Client: The target is 5-carboxymethyl-2-hydroxymuconate isomerase from Woeseiaceae, with this sequence: MRRAMPHQIIEYSENLESMLDTKRLIDGMHKAAAETDGLPLGGLRTRVAVRSHYEIADQSPDNAFVHLILKLGHGRTDEVKQGFGDRLFPILCELLAPVSAVHPIAISFEIQEIHPKLTWKQSNLREHMTKRNEQE

The starting nanobody is: QVQLQESGGGLVQPGGSLRLSCAASGFDINDNFMYWVRQAPEKGLEWVSTISLYLGSIYYKDSVKGRFTVSRDNAKNTLYLQMNSLKPEDAAQYYCATYVLDGREYKYYRGQGTQVTVSS

This is the structural model for those sequences.
């Protein structure tokens, strides 16, 4: 069984809700990860959490943030993980370009690893994906 | 040293056309996503267009789609904004901008801008 269960966890400050297209952001990052070797589609989950309570830097209410965590299974080398960041972070920045061109915003990305032993899974997604491909 | 210099602004009647230029130095415009932004008096900066590096397209603000076209001349390292069917709402100081990667951090650069005035 593959250990990879890649989660793309995006947080952003609520003041961005009127300035960005959340569906475009989710779809763009999901596609980017799905096209990245080593990030298996059957375990890929991309989601946004909007933060209604925050302070950023000098506390100007105009300040915004977007943070992406790629959380994935343990065992890859730092070189492989660097490659994921080098692929995904520029795409995140480009998707956010209409905001970052005109608005104070901090964009950041990090990789976290799922504990090698303390992890539990149950999923039938791959079985359902297989059935859909056979019907096409 | 990254520099951006806008030119080509001026006075035009409603319905007229202008072509703006953005001459870049210190980086290759083909290696960076680029923007056009504008600022009208007493208003904040407004995004106009993004010239994609990774997403395969040029994106436009809805209100300028079909009227504005971005192009580039790689030999001159210059970005262009062709503005047709200009409206009074398009009057603004226009800037080109980019983020250039320095280590793991993108740094923002914007020119001094060029003024577009639309009046009858």
């Amino acid at each position: 069984m593959r250990r990879a269960m890649p989660h793309q966890i995006i947080e952003y400050s609520e003041n961005l809700e009127s300035m960005l297209d959340t569906k475009r952001l989710i779809d763009g990052m999901h596609k980017a990860a799905a096209e990245t070797d080593g990030l298996p589609l059957g375990g890929l989950r991309t989601r946004v959490a909007v933060r209604s309570h925050y302070e950023i830097a000098d506390q100007s209410p105009d300040n915004a943030f977007v943070h992406l965590i790629l959380k994935l299974g343990h065992g890859r080398t730092d070189e492989v993980k660097q490659g994921f960041g080098d692929r995904l972070f520029p795409i995140l920045c480009e998707l956010l370009a209409p905001v970052s061109a005109v608005h104070p915003i901090a964009i950041s990305f990090e990789i976290q690893e799922i504990h090698p032993k303390l992890t539990w899974k149950q999923s039938n997604l791959r079985e359902h994906m297989t059935k859909r491909n056979e019907q096409e | 040293q990254v520099q951006l210099q806008e030119s080509g602004g001026g006075l035009v009647q409603p319905g007229g056309s202008l072509r703006l230029s953005c001459a870049a130095s210190g980086f290759d415009i083909n290696d960076n996503f680029m923007y056009w932004v504008r600022q009208a008096p007493e208003k904040g900066l407004e995004w106009v267009s993004t010239i994609s590096l990774y997403l395969g397209s040029i994106y436009y603000k809805d209100s300028v789609k079909g009227r504005f076209t971005v192009s580039r001349d790689n030999a001159k390292n210059t970005l262009y904004l062709q503005m047709n069917s200009l409206k009074p709402e398009d009057a603004a100081q226009y800037y080109c901008a980019t983020y250039v990667l320095d280590g793991r951090e993108y740094k923002y650069y914007r020119g001094q801008g060029t003024q577009v005035t639309v009046s009858s």

Consultant: Every structure and effect discussed here is predicted, and none rests on a binding measurement.

Client: The first step is S52K+R104Y in the binder, numbering each chain sequentially. What happens?

Consultant: Predicted affinity decreases. In the starting binder, Ser52 hydrogen-bonds to target Glu94, and Arg104 to target Gln82. The variant cannot be placed reliably on the target, so its contacts are unknown and neither mutation can be blamed alone. The starting design remains the template, meaning the best design so far, on which each step builds.

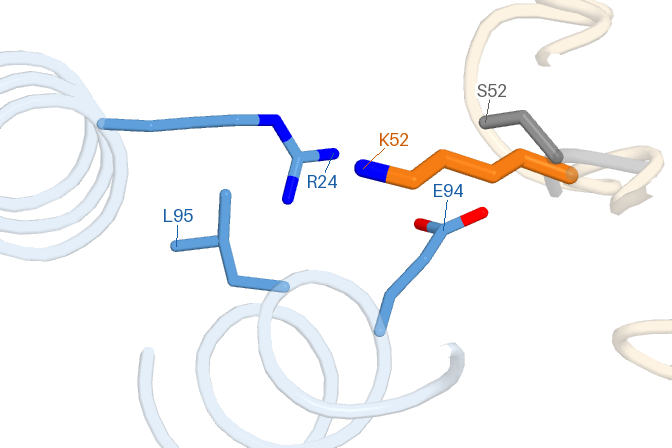
S52K laid onto the earlier pose near target Arg24, Glu94 and Leu95, with the old side chain gray, the new one orange and target residues blue. These views use one predicted model apiece and draw its polar contacts as dashes; a bond that most other predictions lack is treated as absent in the text.

Client: What about S57E, in CDR2?

Consultant: It is predicted to be tolerated, with essentially no change. Neither serine nor glutamate makes lasting contact with the target here, which probably explains why the added charge matters so little. The template keeps Ser57.

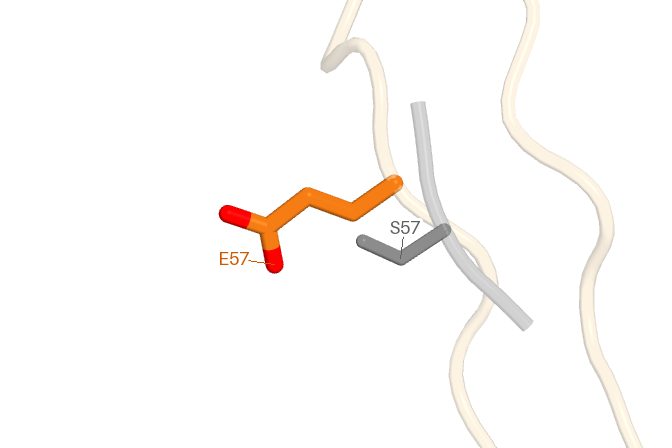
S57E, with no target residue close enough to be drawn.

Client: And S52A+L53V, in the same loop?

Consultant: The modelled interaction gets stronger, and this becomes the template. Binder Ala52 rests against target Glu94 where serine makes a hydrogen bond, while Val53 keeps the backbone hydrogen bond to that glutamate. Elsewhere, binder Thr50 gains contact with target Ala97, and binder Leu55 with target Ile91. Smaller side chains may let the loop settle against the helix, though the credit belongs to the pair.

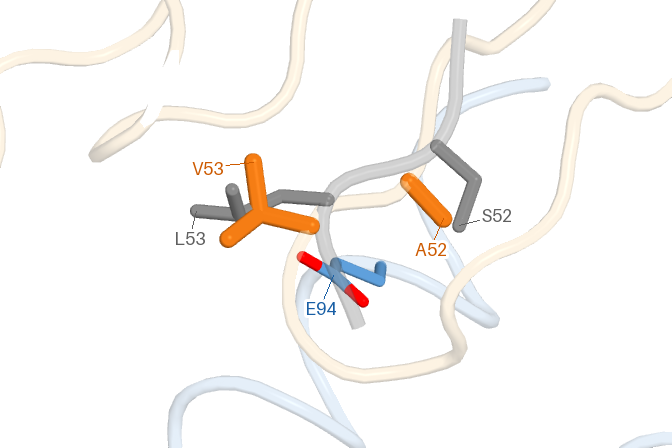
S52A+L53V beside target Glu94.

Client: How does L55Y fare?

Consultant: It is predicted to bind far more weakly. Binder Leu55 lies against target Ile91, Glu94 and Leu95, and its backbone hydrogen-bonds to Glu94. With tyrosine, no dependable binding arrangement emerges. Leucine seems well matched to this largely aliphatic patch, where a longer, rigid ring with a polar tip may not fit. Leu55 stays.

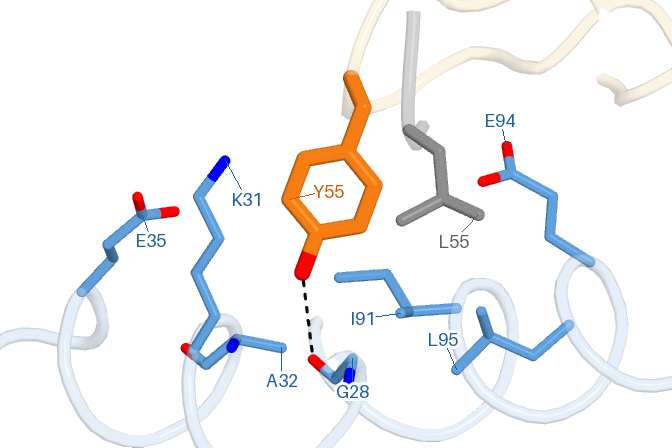
L55Y among target residues including Lys31, Glu35, Ile91, Glu94 and Leu95.

Client: What does Y99D do in CDR3?

Consultant: Predicted affinity decreases sharply, so the mutation is dropped. Binder Tyr99 leans on target Ser100 and hydrogen-bonds to its backbone, whereas the variant's position on the target is uncertain. Aspartate is probably too short to cover the same surface, and its charge would be costly to bury.

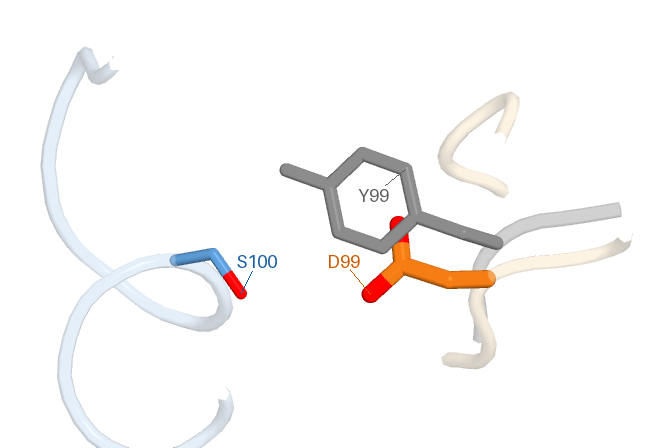
Y99D next to target Ser100.

Client: Back in CDR2, what comes of T50L?

Consultant: This mutation is predicted to be damaging. Binder Thr50 touches target Ala97, and leucine reaches both Ala97 and Pro98, but binder Leu55 loses its contact with target Ile91. The extra bulk may shift the loop, buying one contact at the cost of a more useful one. The template keeps Thr50.

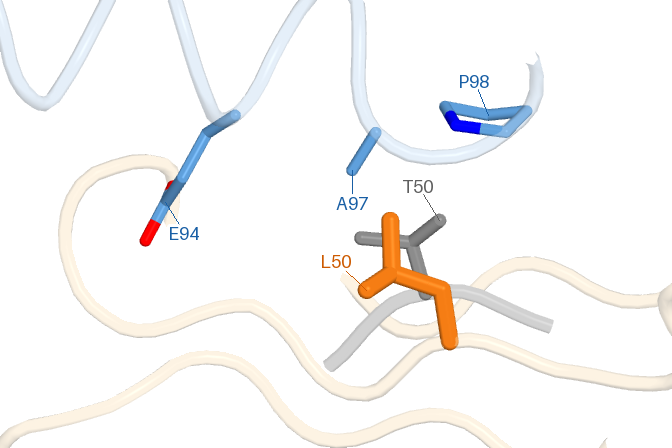
T50L with target Glu94, Ala97 and Pro98.

Client: And L55H?

Consultant: The modelled interaction gets much weaker. Leucine's contacts with target Ile91, Glu94 and Leu95 give way to a complex too uncertain to interpret. Histidine and tyrosine are both flat and more polar than leucine, so the two results suggest a preference for an aliphatic side chain at binder position 55. Leucine is retained.

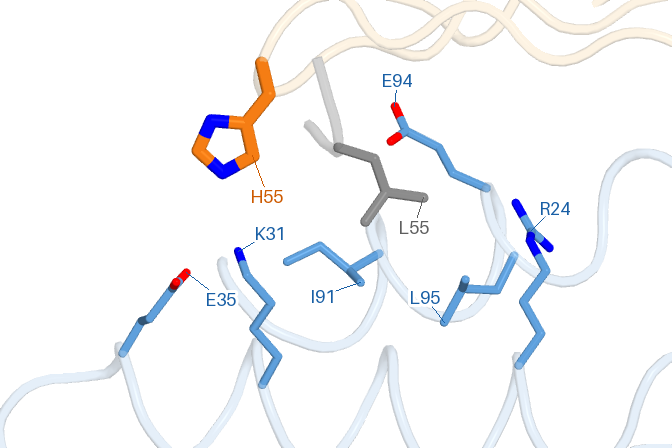
L55H laid onto the earlier pose, with target residues including Ile91, Glu94 and Leu95.

Client: What is the outcome of A52Y?

Consultant: The variant is predicted to bind more weakly than the template. Like alanine, binder Tyr52 touches target Glu94, and it adds hydrogen bonds to target Arg24 and the Glu94 backbone. However, binder Thr50 no longer meets target Ala97. New hydrogen bonds must repay the cost of displacing water, and these may not make up for crowding the loop. Ala52 stays.

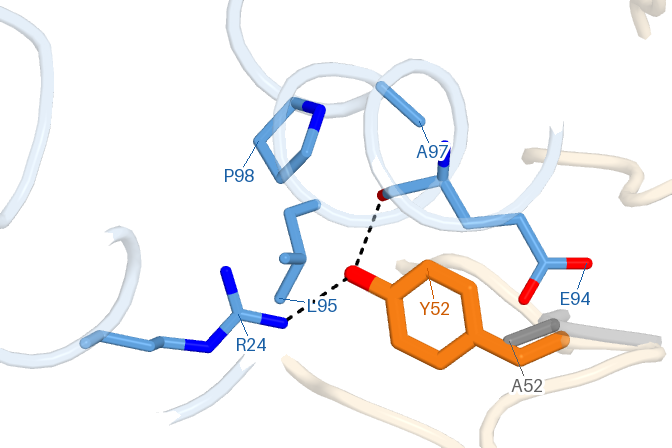
A52Y with target Arg24, Glu94, Leu95, Ala97 and Pro98.

Client: How about V53R?

Consultant: Predicted affinity decreases, and the template is unchanged. Valine and arginine make the same backbone hydrogen bond to target Glu94, so the contacts do not explain the loss. No salt bridge appears, despite the nearby opposite charge.

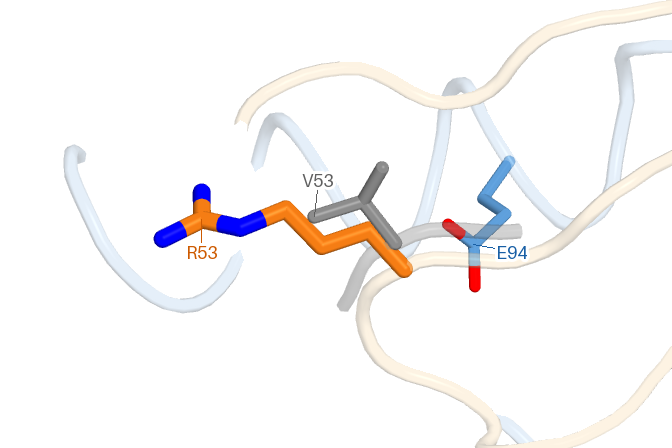
V53R beside target Glu94.

Client: What does A52F give?

Consultant: A weaker modelled interaction, so alanine remains. Binder Phe52 still sits against target Glu94, but binder Leu55 parts from target Ile91. Both aromatic replacements at position 52 cost a contact elsewhere in CDR2, which suggests that a small residue here helps its neighbors reach the helix.

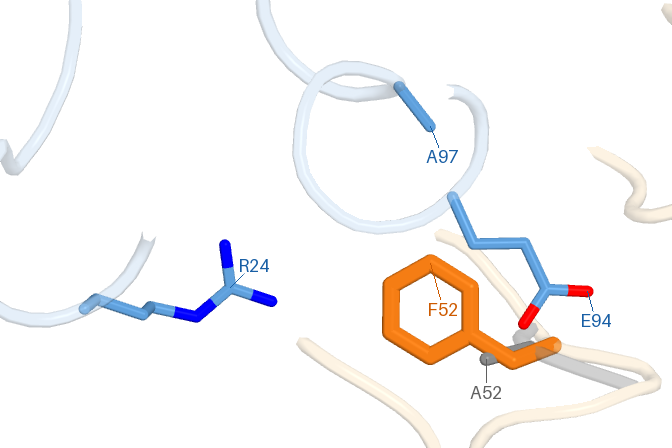
A52F with target Arg24, Glu94 and Ala97.

Client: And V53Y?

Consultant: It is predicted to be severely damaging and is not kept. Binder Val53 holds target Glu94 through its backbone, while the tyrosine variant has no trustworthy placement. Together with the arginine result, this hints that a compact side chain best supports the loop shape behind that bond.

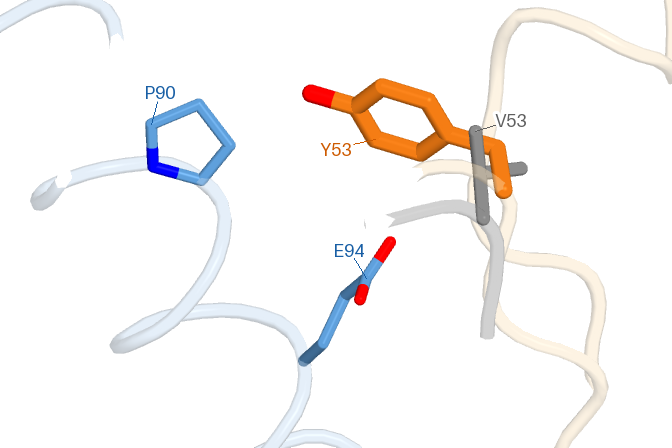
V53Y laid onto the earlier pose near target Pro90 and Glu94.

Client: The next step is Y99F+Y106R, both in CDR3. How does it compare?

Consultant: The pair is predicted to bind more weakly. Binder Phe99 still touches target Ser100 but, lacking a hydroxyl, loses the hydrogen bond to its backbone. Binder Arg106 only grazes target Phe89, which Tyr106 lies against. Elsewhere, binder Tyr35 gains a hydrogen bond to target Ser100, and binder Ala52 loses contact with target Glu94. Either the missing hydroxyl or the lost aromatic contact could be responsible, and neither mutation is carried forward.

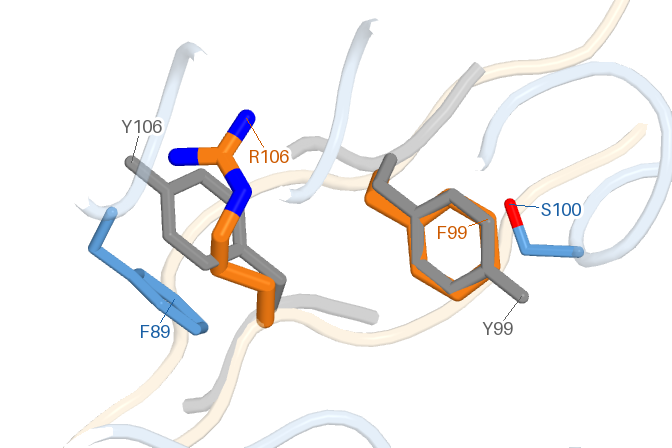
Y99F+Y106R with target Phe89 and Ser100.

Client: What about Y35L, in CDR1?

Consultant: Predicted affinity increases. Binder Tyr35 contacts target Ala101 in the template, whereas leucine meets both Ala97 and Ala101. Binder Tyr99 also gains a hydrogen bond to target Ser100, and binder Tyr106 spreads onto target Pro90 and Cys93, although binder Thr50 loses target Ala97. A smaller nonpolar side chain plausibly suits the two alanines and lets CDR3 sit closer. Leu35 joins the template.

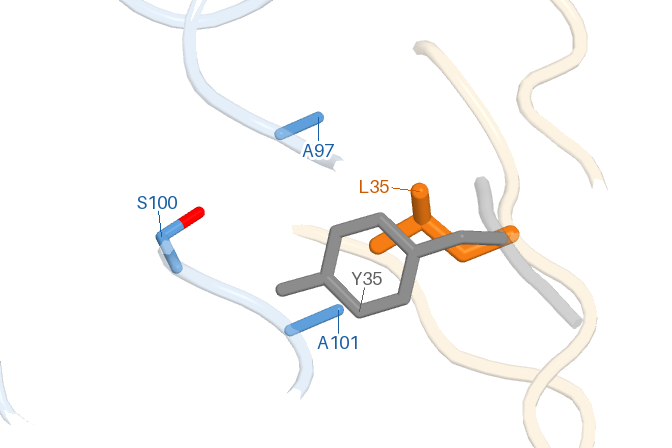
Y35L with target Ala97, Ser100 and Ala101.

Client: What happens with R104Y alone?

Consultant: The modelled interaction becomes far weaker. Binder Arg104, in CDR3, hydrogen-bonds to target Gln82, which tyrosine scarcely reaches. Arginine's flexibility and several hydrogen-bond donors probably suit that amide better than a rigid ring does. This mutation may also contribute to the loss in the first step, though the template differs there. Arg104 stays.

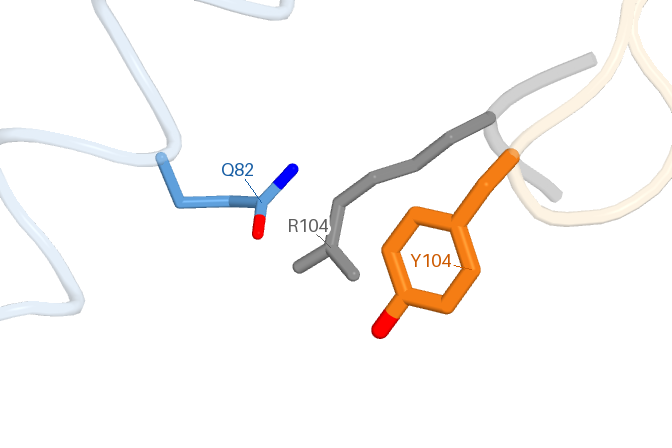
R104Y near target Gln82.

Client: And Y106F?

Consultant: It is predicted to be advantageous and enters the template. Binder Phe106 covers target Phe89, Pro90 and Cys93 just as tyrosine does, and binder Tyr99 gains a hydrogen bond to the backbone of target Ala101. The patch under the ring is nonpolar, so removing the hydroxyl may avoid burying a polar group that has no partner.

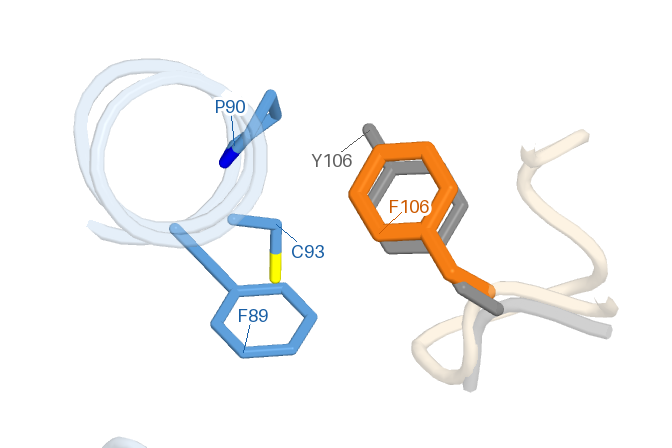
Y106F with target Phe89, Pro90 and Cys93.

Client: How does Y54L do in CDR2?

Consultant: Predicted affinity decreases greatly. Like binder Tyr54, leucine touches target Pro90, Ile91 and Glu94 and makes a backbone hydrogen bond to Glu94. Binder Leu55 gains contact with target Glu94, while binder Tyr99 loses its bond to the backbone of target Ala101. These small changes hardly explain so large a loss, although the broad ring may cover the helix more fully. The template keeps Tyr54.

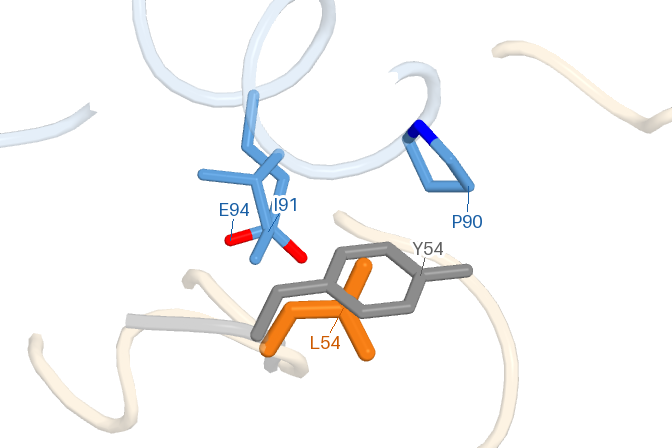
Y54L with target Pro90, Ile91 and Glu94.

Client: And the combination Y54L+R104N?

Consultant: It is predicted to bind much more weakly than the template and is set aside. Binder Leu54 retains target Pro90, Ile91 and the backbone bond to Glu94, but no longer rests against that glutamate. Binder Asn104 hydrogen-bonds to target Gln82, as arginine does. Since Y54L alone is already predicted to be very damaging, this step says little about asparagine itself.

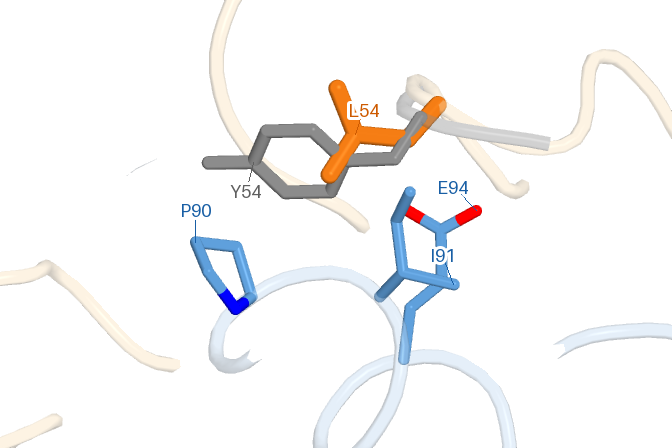
Y54L from the paired mutations, with target Pro90, Ile91 and Glu94.

Client: Which design comes out best overall?

Consultant: The one carrying Y35L+S52A+L53V+Y106F. It is predicted to bind far more tightly than the starting nanobody, and its interface is modelled with confidence. Its sequence is: QVQLQESGGGLVQPGGSLRLSCAASGFDINDNFMLWVRQAPEKGLEWVSTIAVYLGSIYYKDSVKGRFTVSRDNAKNTLYLQMNSLKPEDAAQYYCATYVLDGREFKYYRGQGTQVTVSS

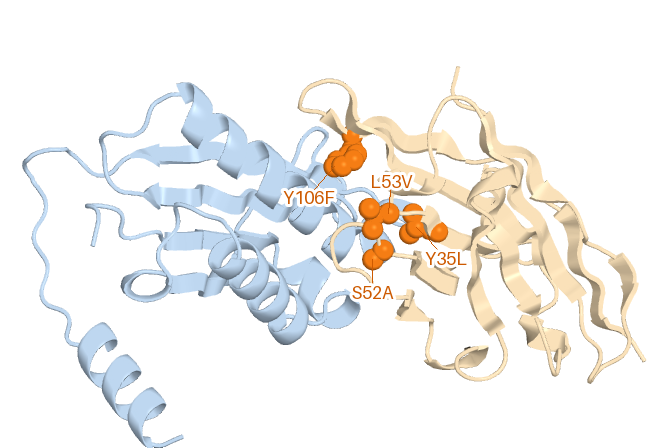
The whole final complex, with the target pale blue, the binder pale orange and the side chains that differ from the start as orange spheres.

Client: So what does this target want from a binder?

Consultant: The predictions favor a close, mostly nonpolar fit along the target's helical stretch from Phe89 to Val102, secured by hydrogen bonds. Target Glu94 is central, bonding to the backbone of binder residues 53 to 55. Around it, the favored binder has compact Ala52 and Val53, aromatic Tyr54 over target Pro90 and Ile91, and aliphatic Leu55 against target Ile91 and Leu95.

In CDR1, the predictions prefer leucine to tyrosine at position 35, facing target Ala97. In CDR3, they favor Tyr99 for hydrogen bonds to target Ser100 and Ala101, Arg104 for reaching target Gln82, and the plain ring of Phe106 on target Phe89, Pro90 and Cys93. Binder Phe33, Leu45, Trp47, Tyr59 and Tyr108 also touch the target, but no step tests them.

On the binder side, the predictions argue against bulky residues at 50, 52 and 53, polar rings at 55, leucine at 54, aspartate at 99 and tyrosine at 104. They favor side chains that let the neighboring residues sit well, even over larger ones that make extra contacts of their own.